Interviewer: The starting design is a 94-residue minibinder against a DUF3837 domain-containing protein from Lachnospiraceae.

The target sequence: MVMVYELYLDAVKTKVTRFERASRLINGKELACAVGMAYGQAGLPEPKPELGMEVEEFQQRSLETLKERALPEGKLLDAIREYSRRDEQMDEDMLAVLKLGYESGRQ

The starting binder: SGEFFLNIVLNQIGSEEMREQLLEVAEEVKKGNAVEAIKKIDKEVLSSLSESELENVAIFLVYVIANEMDSEEEKEEVVDVVFDKLEEVVEEKQ

Co-folded model of the target and the binder:
Amino acid sequence: MVMVYELYLDAVKTKVTRFERASRLINGKELACAVGMAYGQAGLPEPKPELGMEVEEFQQRSLETLKERALPEGKLLDAIREYSRRDEQMDEDMLAVLKLGYESGRQ
Amino acid sequence: SGEFFLNIVLNQIGSEEMREQLLEVAEEVKKGNAVEAIKKIDKEVLSSLSESELENVAIFLVYVIANEMDSEEEKEEVVDVVFDKLEEVVEEKQ
Repeated sequence: MVMVYELYLDAVKTKVTRFERASRLINGKELACAVGMAYGQAGLPEPKPELGMEVEEFQQRSLETLKERALPEGKLLDAIREYSRRDEQMDEDMLAVLKLGYESGRQ
Repeated sequence: SGEFFLNIVLNQIGSEEMREQLLEVAEEVKKGNAVEAIKKIDKEVLSSLSESELENVAIFLVYVIANEMDSEEEKEEVVDVVFDKLEEVVEEKQ
């Protein structure tokens, strides 16, 4: 439980609530999951964003690619469009979730 | 939307019993019974989980709280209950 315990300690040290910190990390993973699944369903190659890319930039590039490939409208595309969190950069955890979403979408 | 992410998270937890309890908690959070439901999660089942699985339990619960509850103060209180419970499990494993 090192990562969960670290989230607790980090919240105590920084004045930001545990909920707010955990929510921010989860939100970026939610976007990564949705994009991965959308690419998988569209039959596209797995996305490979660079570590440190702004999550908003990843979102915008992904929407442009998905629009060009005519992914069917639905809840998945809506989730990608509606993601509104800022101040996040792509990290290793988000890339892992992206891959899991991609594999799920390919099934 | 959030169903895709929650399914990915649940699939990272090998324990069927834990997955069933988490889905029941999600229903109870929707009904306004979050604190009671979280306290009822079986500590022995939690203790059987790997570190990675416990992280996914935490992610699942926080995500459900974030999406089903309206009050920031209530969300903070309920998340504190989640992490207090998980901390107890971690301490007992040491």

How does it sit?

Designer: Every structure and effect here is predicted, and none comes from a binding measurement. Binder helix 1 lays Phe4, Phe5 and Ile8 across a patch that includes the target's Cys33, Met37 and Leu100. Helix 5 sets Val62 and Tyr63 against the target's Ile26. Helix 6 meets the target's Phe19 through Lys75 and Val79, while its Asp80 and Asp84 form salt bridges with the target's Arg18.

Interviewer: Take each binder substitution against the parent, the best design so far. What does glutamate in place of Leu86 do?

Designer: Predicted affinity decreases sharply. Leu86, in helix 6, only grazes the target's Val4, yet the mutant cannot be placed reliably on the target. The leucine may support the binder's own fold, where a charge would be costly.

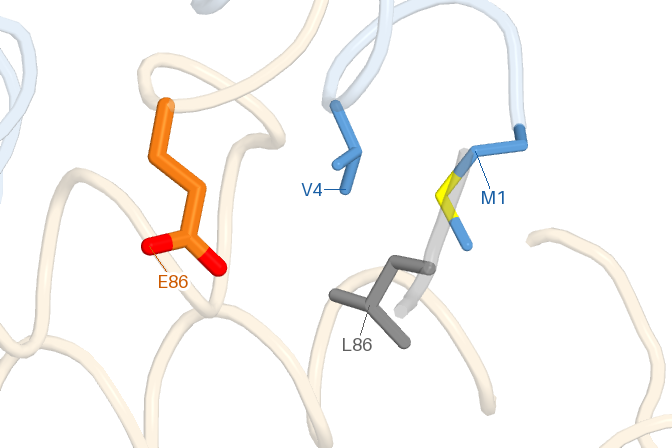
Glutamate in place of Leu86, overlaid on the parent's pose near target Met1 and Val4, with the old side chain gray, the new one orange and target residues blue. The close-ups each come from a single predicted structure, whose polar contacts are dashed; the discussion ignores those that don't recur across predictions.

Interviewer: And glutamine in place of Ile59, in helix 5?

Designer: It ranks worse. Isoleucine lightly contacts the target's Ile26 and Lys29, and with glutamine the binding arrangement is uncertain. A polar amide probably suits those hydrocarbon surfaces less well.

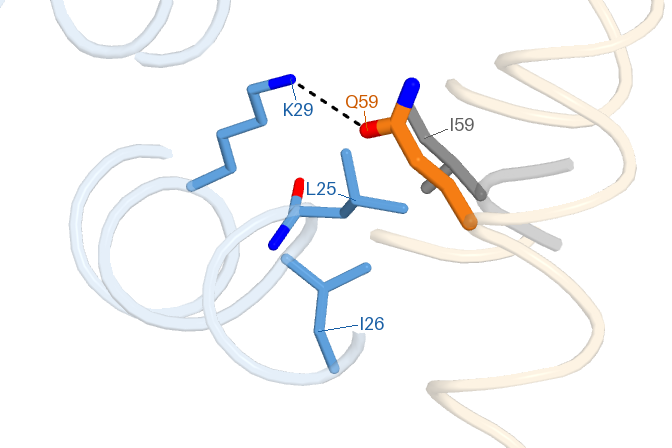
Glutamine in place of Ile59, beside target Leu25, Ile26 and Lys29.

Interviewer: What about aspartate in place of Glu76?

Designer: Predicted affinity increases, and this mutant becomes the parent. Glutamate rests against Thr17 in a target loop. Aspartate, one carbon shorter, lies against the target's Arg18 and hydrogen-bonds to the backbone of Arg18 and Phe19. Those residues begin a helix, where free amide groups welcome a carboxylate, which may explain the gain. Elsewhere, binder Ile65 reaches that same Phe19, though some contacts go, including binder Asp84's salt bridge.

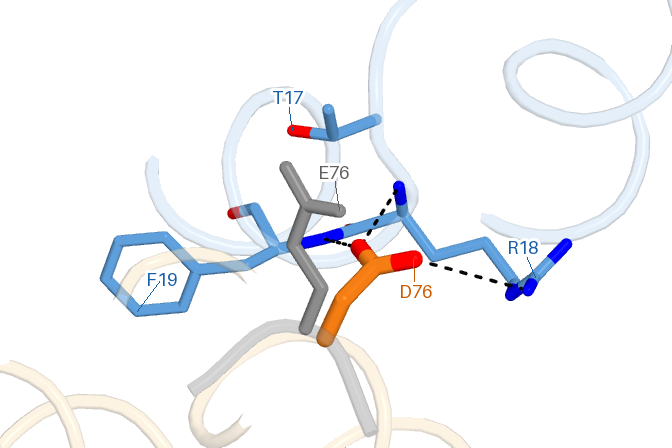
Aspartate in place of Glu76, with target Thr17, Arg18 and Phe19.

Interviewer: Glutamate in place of Ala58?

Designer: That is predicted to diminish binding greatly. The helix 5 alanine just brushes the target's Leu25, and the mutant has no dependable pose. Burying a charge near that leucine is a plausible cause.

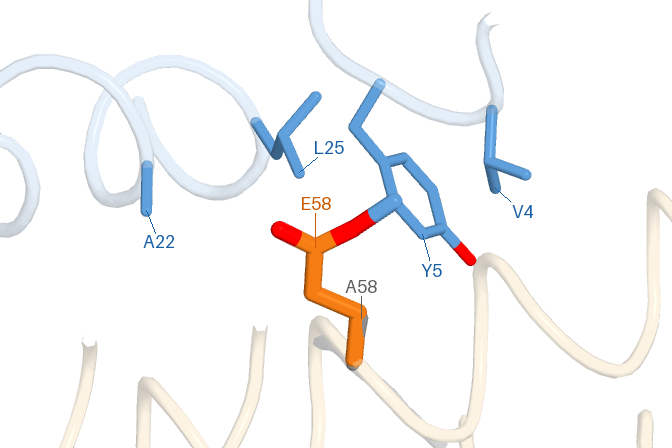
Glutamate in place of Ala58, with target Val4, Tyr5, Ala22 and Leu25.

Interviewer: How does asparagine in place of Asp80 fare?

Designer: It ranks about level, so the parent stays. The salt bridge to the target's Arg18 becomes a hydrogen bond and the packing persists, suggesting that a neutral partner can serve here.

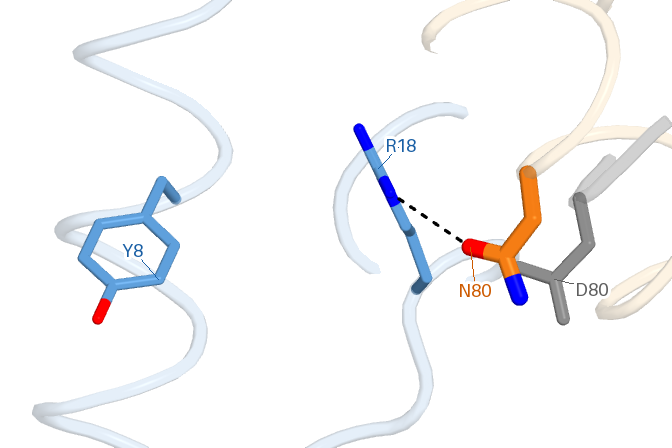
Asparagine in place of Asp80, near target Tyr8 and Arg18.

Interviewer: Arginine in place of Val79?

Designer: Predicted affinity is much lower. Valine sits against the target's Arg18 and Phe19, whereas arginine leaves the complex poorly defined. It probably brings both crowding and repulsion from that target arginine.

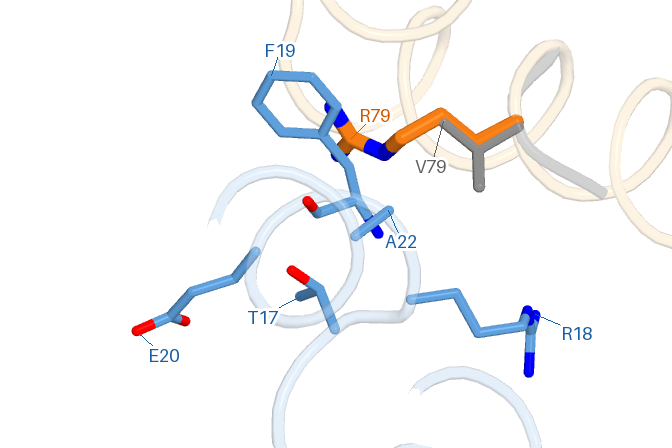
Arginine in place of Val79, overlaid on the parent's pose by target Arg18, Phe19 and their neighbours.

Interviewer: And leucine in place of Val79?

Designer: It too ranks far worse. Valine's packing on the target's Arg18 and Phe19 gives way to an uncertain pose. Leucine is uncharged but larger, so limited room could explain both results.

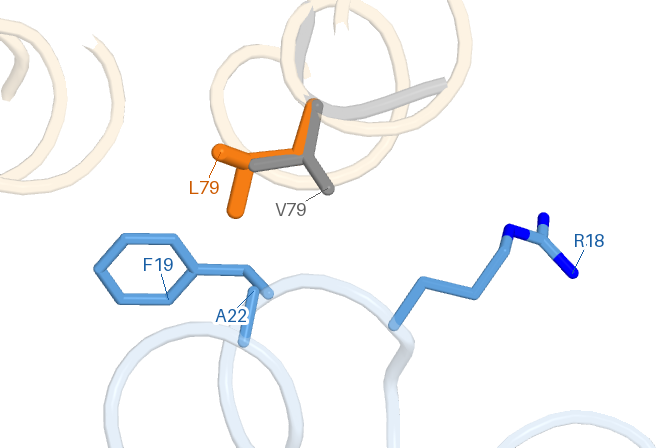
Leucine in place of Val79, overlaid on the parent's pose by target Arg18, Phe19 and Ala22.

Interviewer: What happens with arginine in place of Glu51?

Designer: Predicted affinity decreases. Neither the parent's glutamate nor the arginine keeps a consistent hold on the target from this helix 5 position, so contacts do not explain it.

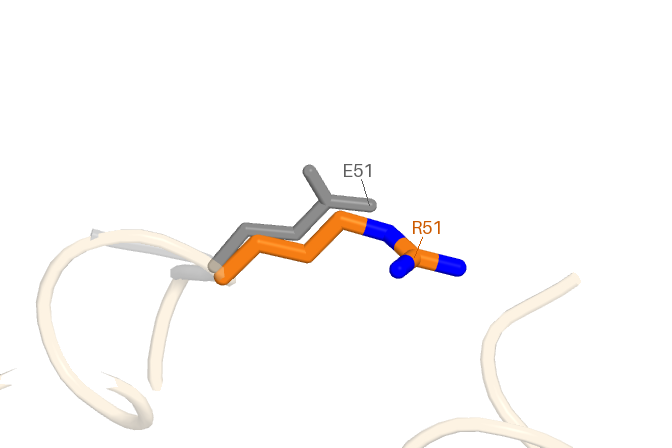
Arginine in place of Glu51, with the parent overlaid on the mutant's pose and no target residue close enough to draw.

Interviewer: Glutamine in place of Ser1?

Designer: The mutant ranks worse. The terminal serine nestles against the target's Leu76, while glutamine only skims the target's Lys75 and Ala79. Binder Phe5 also loses target Ile26, although binder Glu55 gains target Val4. Looser seating of helix 1 may be responsible.

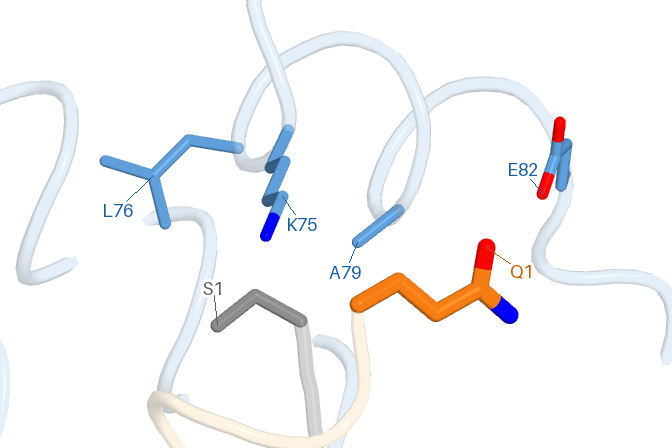
Glutamine in place of Ser1, near target Lys75, Leu76, Ala79 and Glu82.

Interviewer: Phenylalanine in place of the binder's Lys75?

Designer: Predicted affinity decreases steeply. Lysine lies along the target's Phe19, and the mutant finds no convincing placement. A flexible chain may fit beside that ring where a second rigid ring cannot.

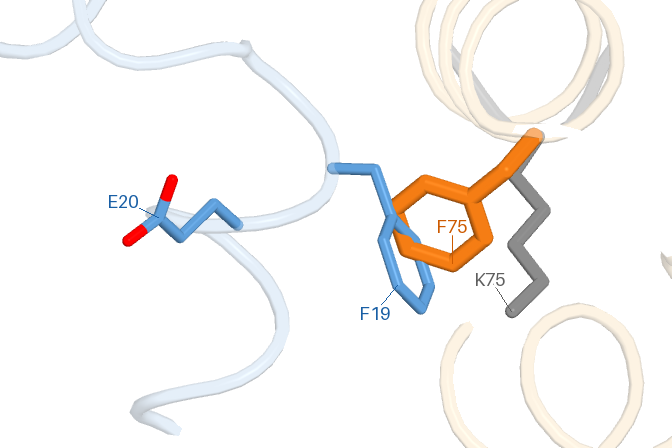
Phenylalanine in place of Lys75, overlaid on the parent's pose beside target Phe19 and Glu20.

Interviewer: What of aspartate in place of Glu51?

Designer: Predicted affinity is essentially unchanged, and the parent is kept. Aspartate meets the target's Met1 where glutamate has no regular partner, but touching a chain end seems to add little.

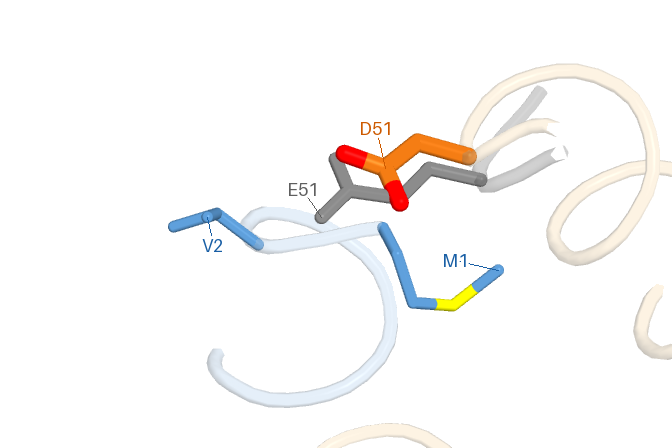
Aspartate in place of Glu51, with target Met1 and Val2.

Interviewer: Serine in place of Ile8?

Designer: It ranks much worse. Isoleucine spans the target's Cys33 and Leu100, while serine scarcely reaches the leucine, and binder Val62 loses target Ile26. The small polar group likely leaves a hydrophobic patch unfilled.

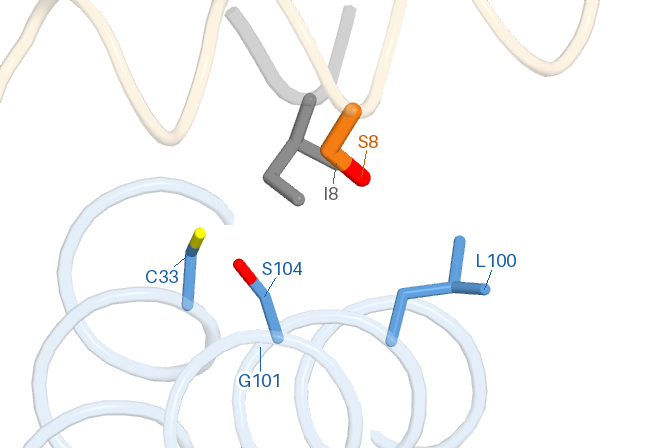
Serine in place of Ile8, with target Cys33, Leu100, Gly101 and Ser104.

Interviewer: Glycine in place of Asp76?

Designer: Predicted affinity is far lower, and the pose becomes unreliable. Glycine has no side chain to bond with the backbone of the target's Arg18 and Phe19, and it may also loosen helix 6.

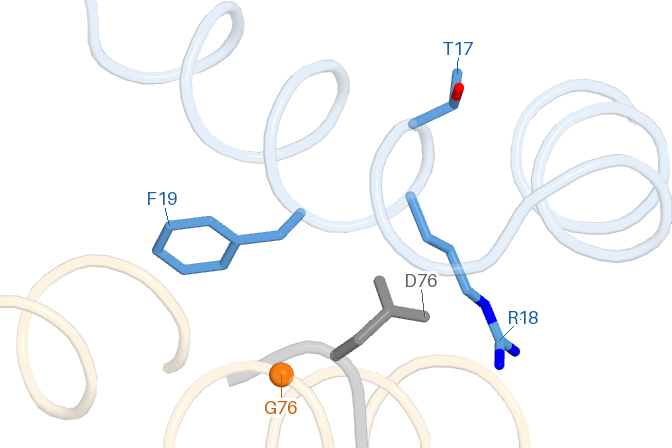
Glycine in place of Asp76, with target Thr17, Arg18 and Phe19.

Interviewer: How about serine in place of Val79?

Designer: This is predicted to boost binding greatly, making it the new parent. Serine keeps valine's contact with target Phe19 but gives up Arg18. Helix 5 repacks: Ile59 trades the target's Leu25 for Ile26 and Lys29, Val62 trades the target's Ala22 for Phe19, and Ile65 leaves that ring. Given the leucine and arginine results, a smaller residue probably lets the helices settle better.

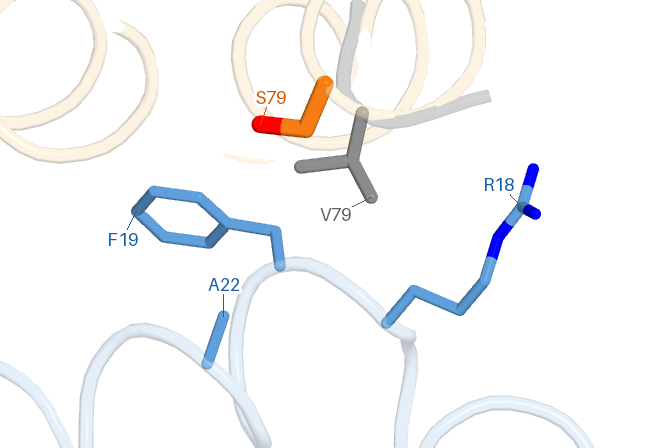
Serine in place of Val79, with target Arg18, Phe19 and Ala22.

Interviewer: Lysine in place of Glu16?

Designer: The ranking hardly moves, so the substitution is not kept. Neither side chain engages the target consistently from helix 2. Binder Phe4 loses target Leu76, apparently at little cost.

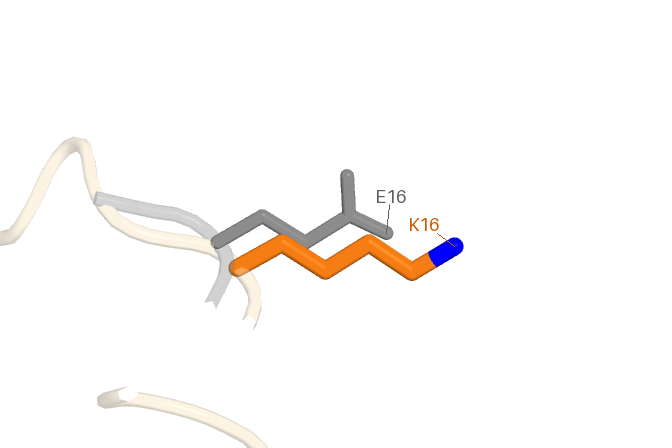
Lysine in place of Glu16, with no target residue near enough to draw.

Interviewer: And methionine in place of Ala58?

Designer: Predicted affinity is higher, and the substitution is carried forward. In this parent alanine has no stable target contact, whereas methionine reaches the target's Leu7. Binder Ile59 gains target Leu25 and binder Phe83 gains target Phe19, while binder Phe5 and Asp80 shed some packing. Set beside the glutamate result, this suggests that extra length helps when it is nonpolar.

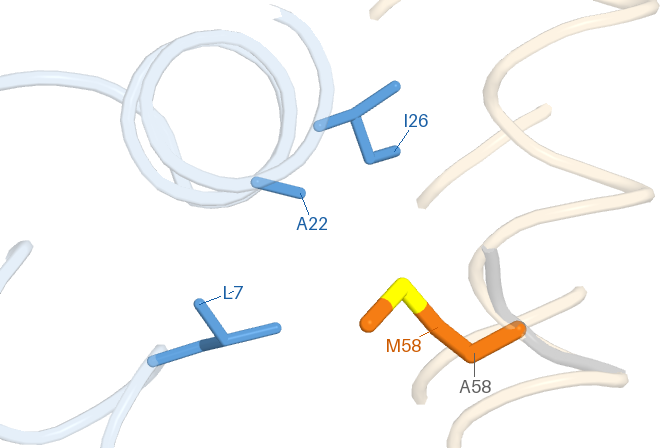
Methionine in place of Ala58, with target Leu7, Ala22 and Ile26.

Interviewer: Which design comes out best overall?

Designer: The one combining Met58, Asp76 and Ser79. It ranks far better than the start, and its interface is predicted with confidence.

Its sequence: SGEFFLNIVLNQIGSEEMREQLLEVAEEVKKGNAVEAIKKIDKEVLSSLSESELENVMIFLVYVIANEMDSEEEKDEVSDVVFDKLEEVVEEKQ

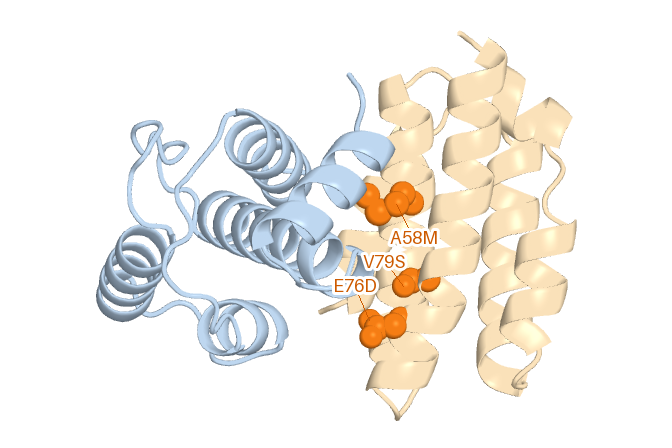
The whole final complex, with the target pale blue, the binder pale orange and the substituted Met58, Asp76 and Ser79 as orange spheres.

Interviewer: What does this target want from a binder?

Designer: The predictions favor a broad hydrophobic face with polar anchors. Binder Phe4, Phe5 and Ile8 surround the target's Cys33, with Ile8 also covering Leu100. Nonpolar side chains at binder positions 58, 59 and 62 meet the target's Leu7, Leu25, Ile26 and Phe19, and binder Tyr63 hydrogen-bonds to target Glu30.

On helix 6, they favor lysine at 75 and a small serine at 79 beside the target's Phe19, plus aspartate at 76, which in the final model hydrogen-bonds to target Thr17. Binder Asp80, Asp84 and Glu87 pair with the target's Arg18, although asparagine is tolerated at 80 in an earlier parent.

They disfavor added bulk at binder position 79, phenylalanine at 75, glycine at 76, glutamate at 58 or 86, and polar replacements for the isoleucines at 8 and 59. Glutamine at 1 and arginine at 51 also lower predicted affinity.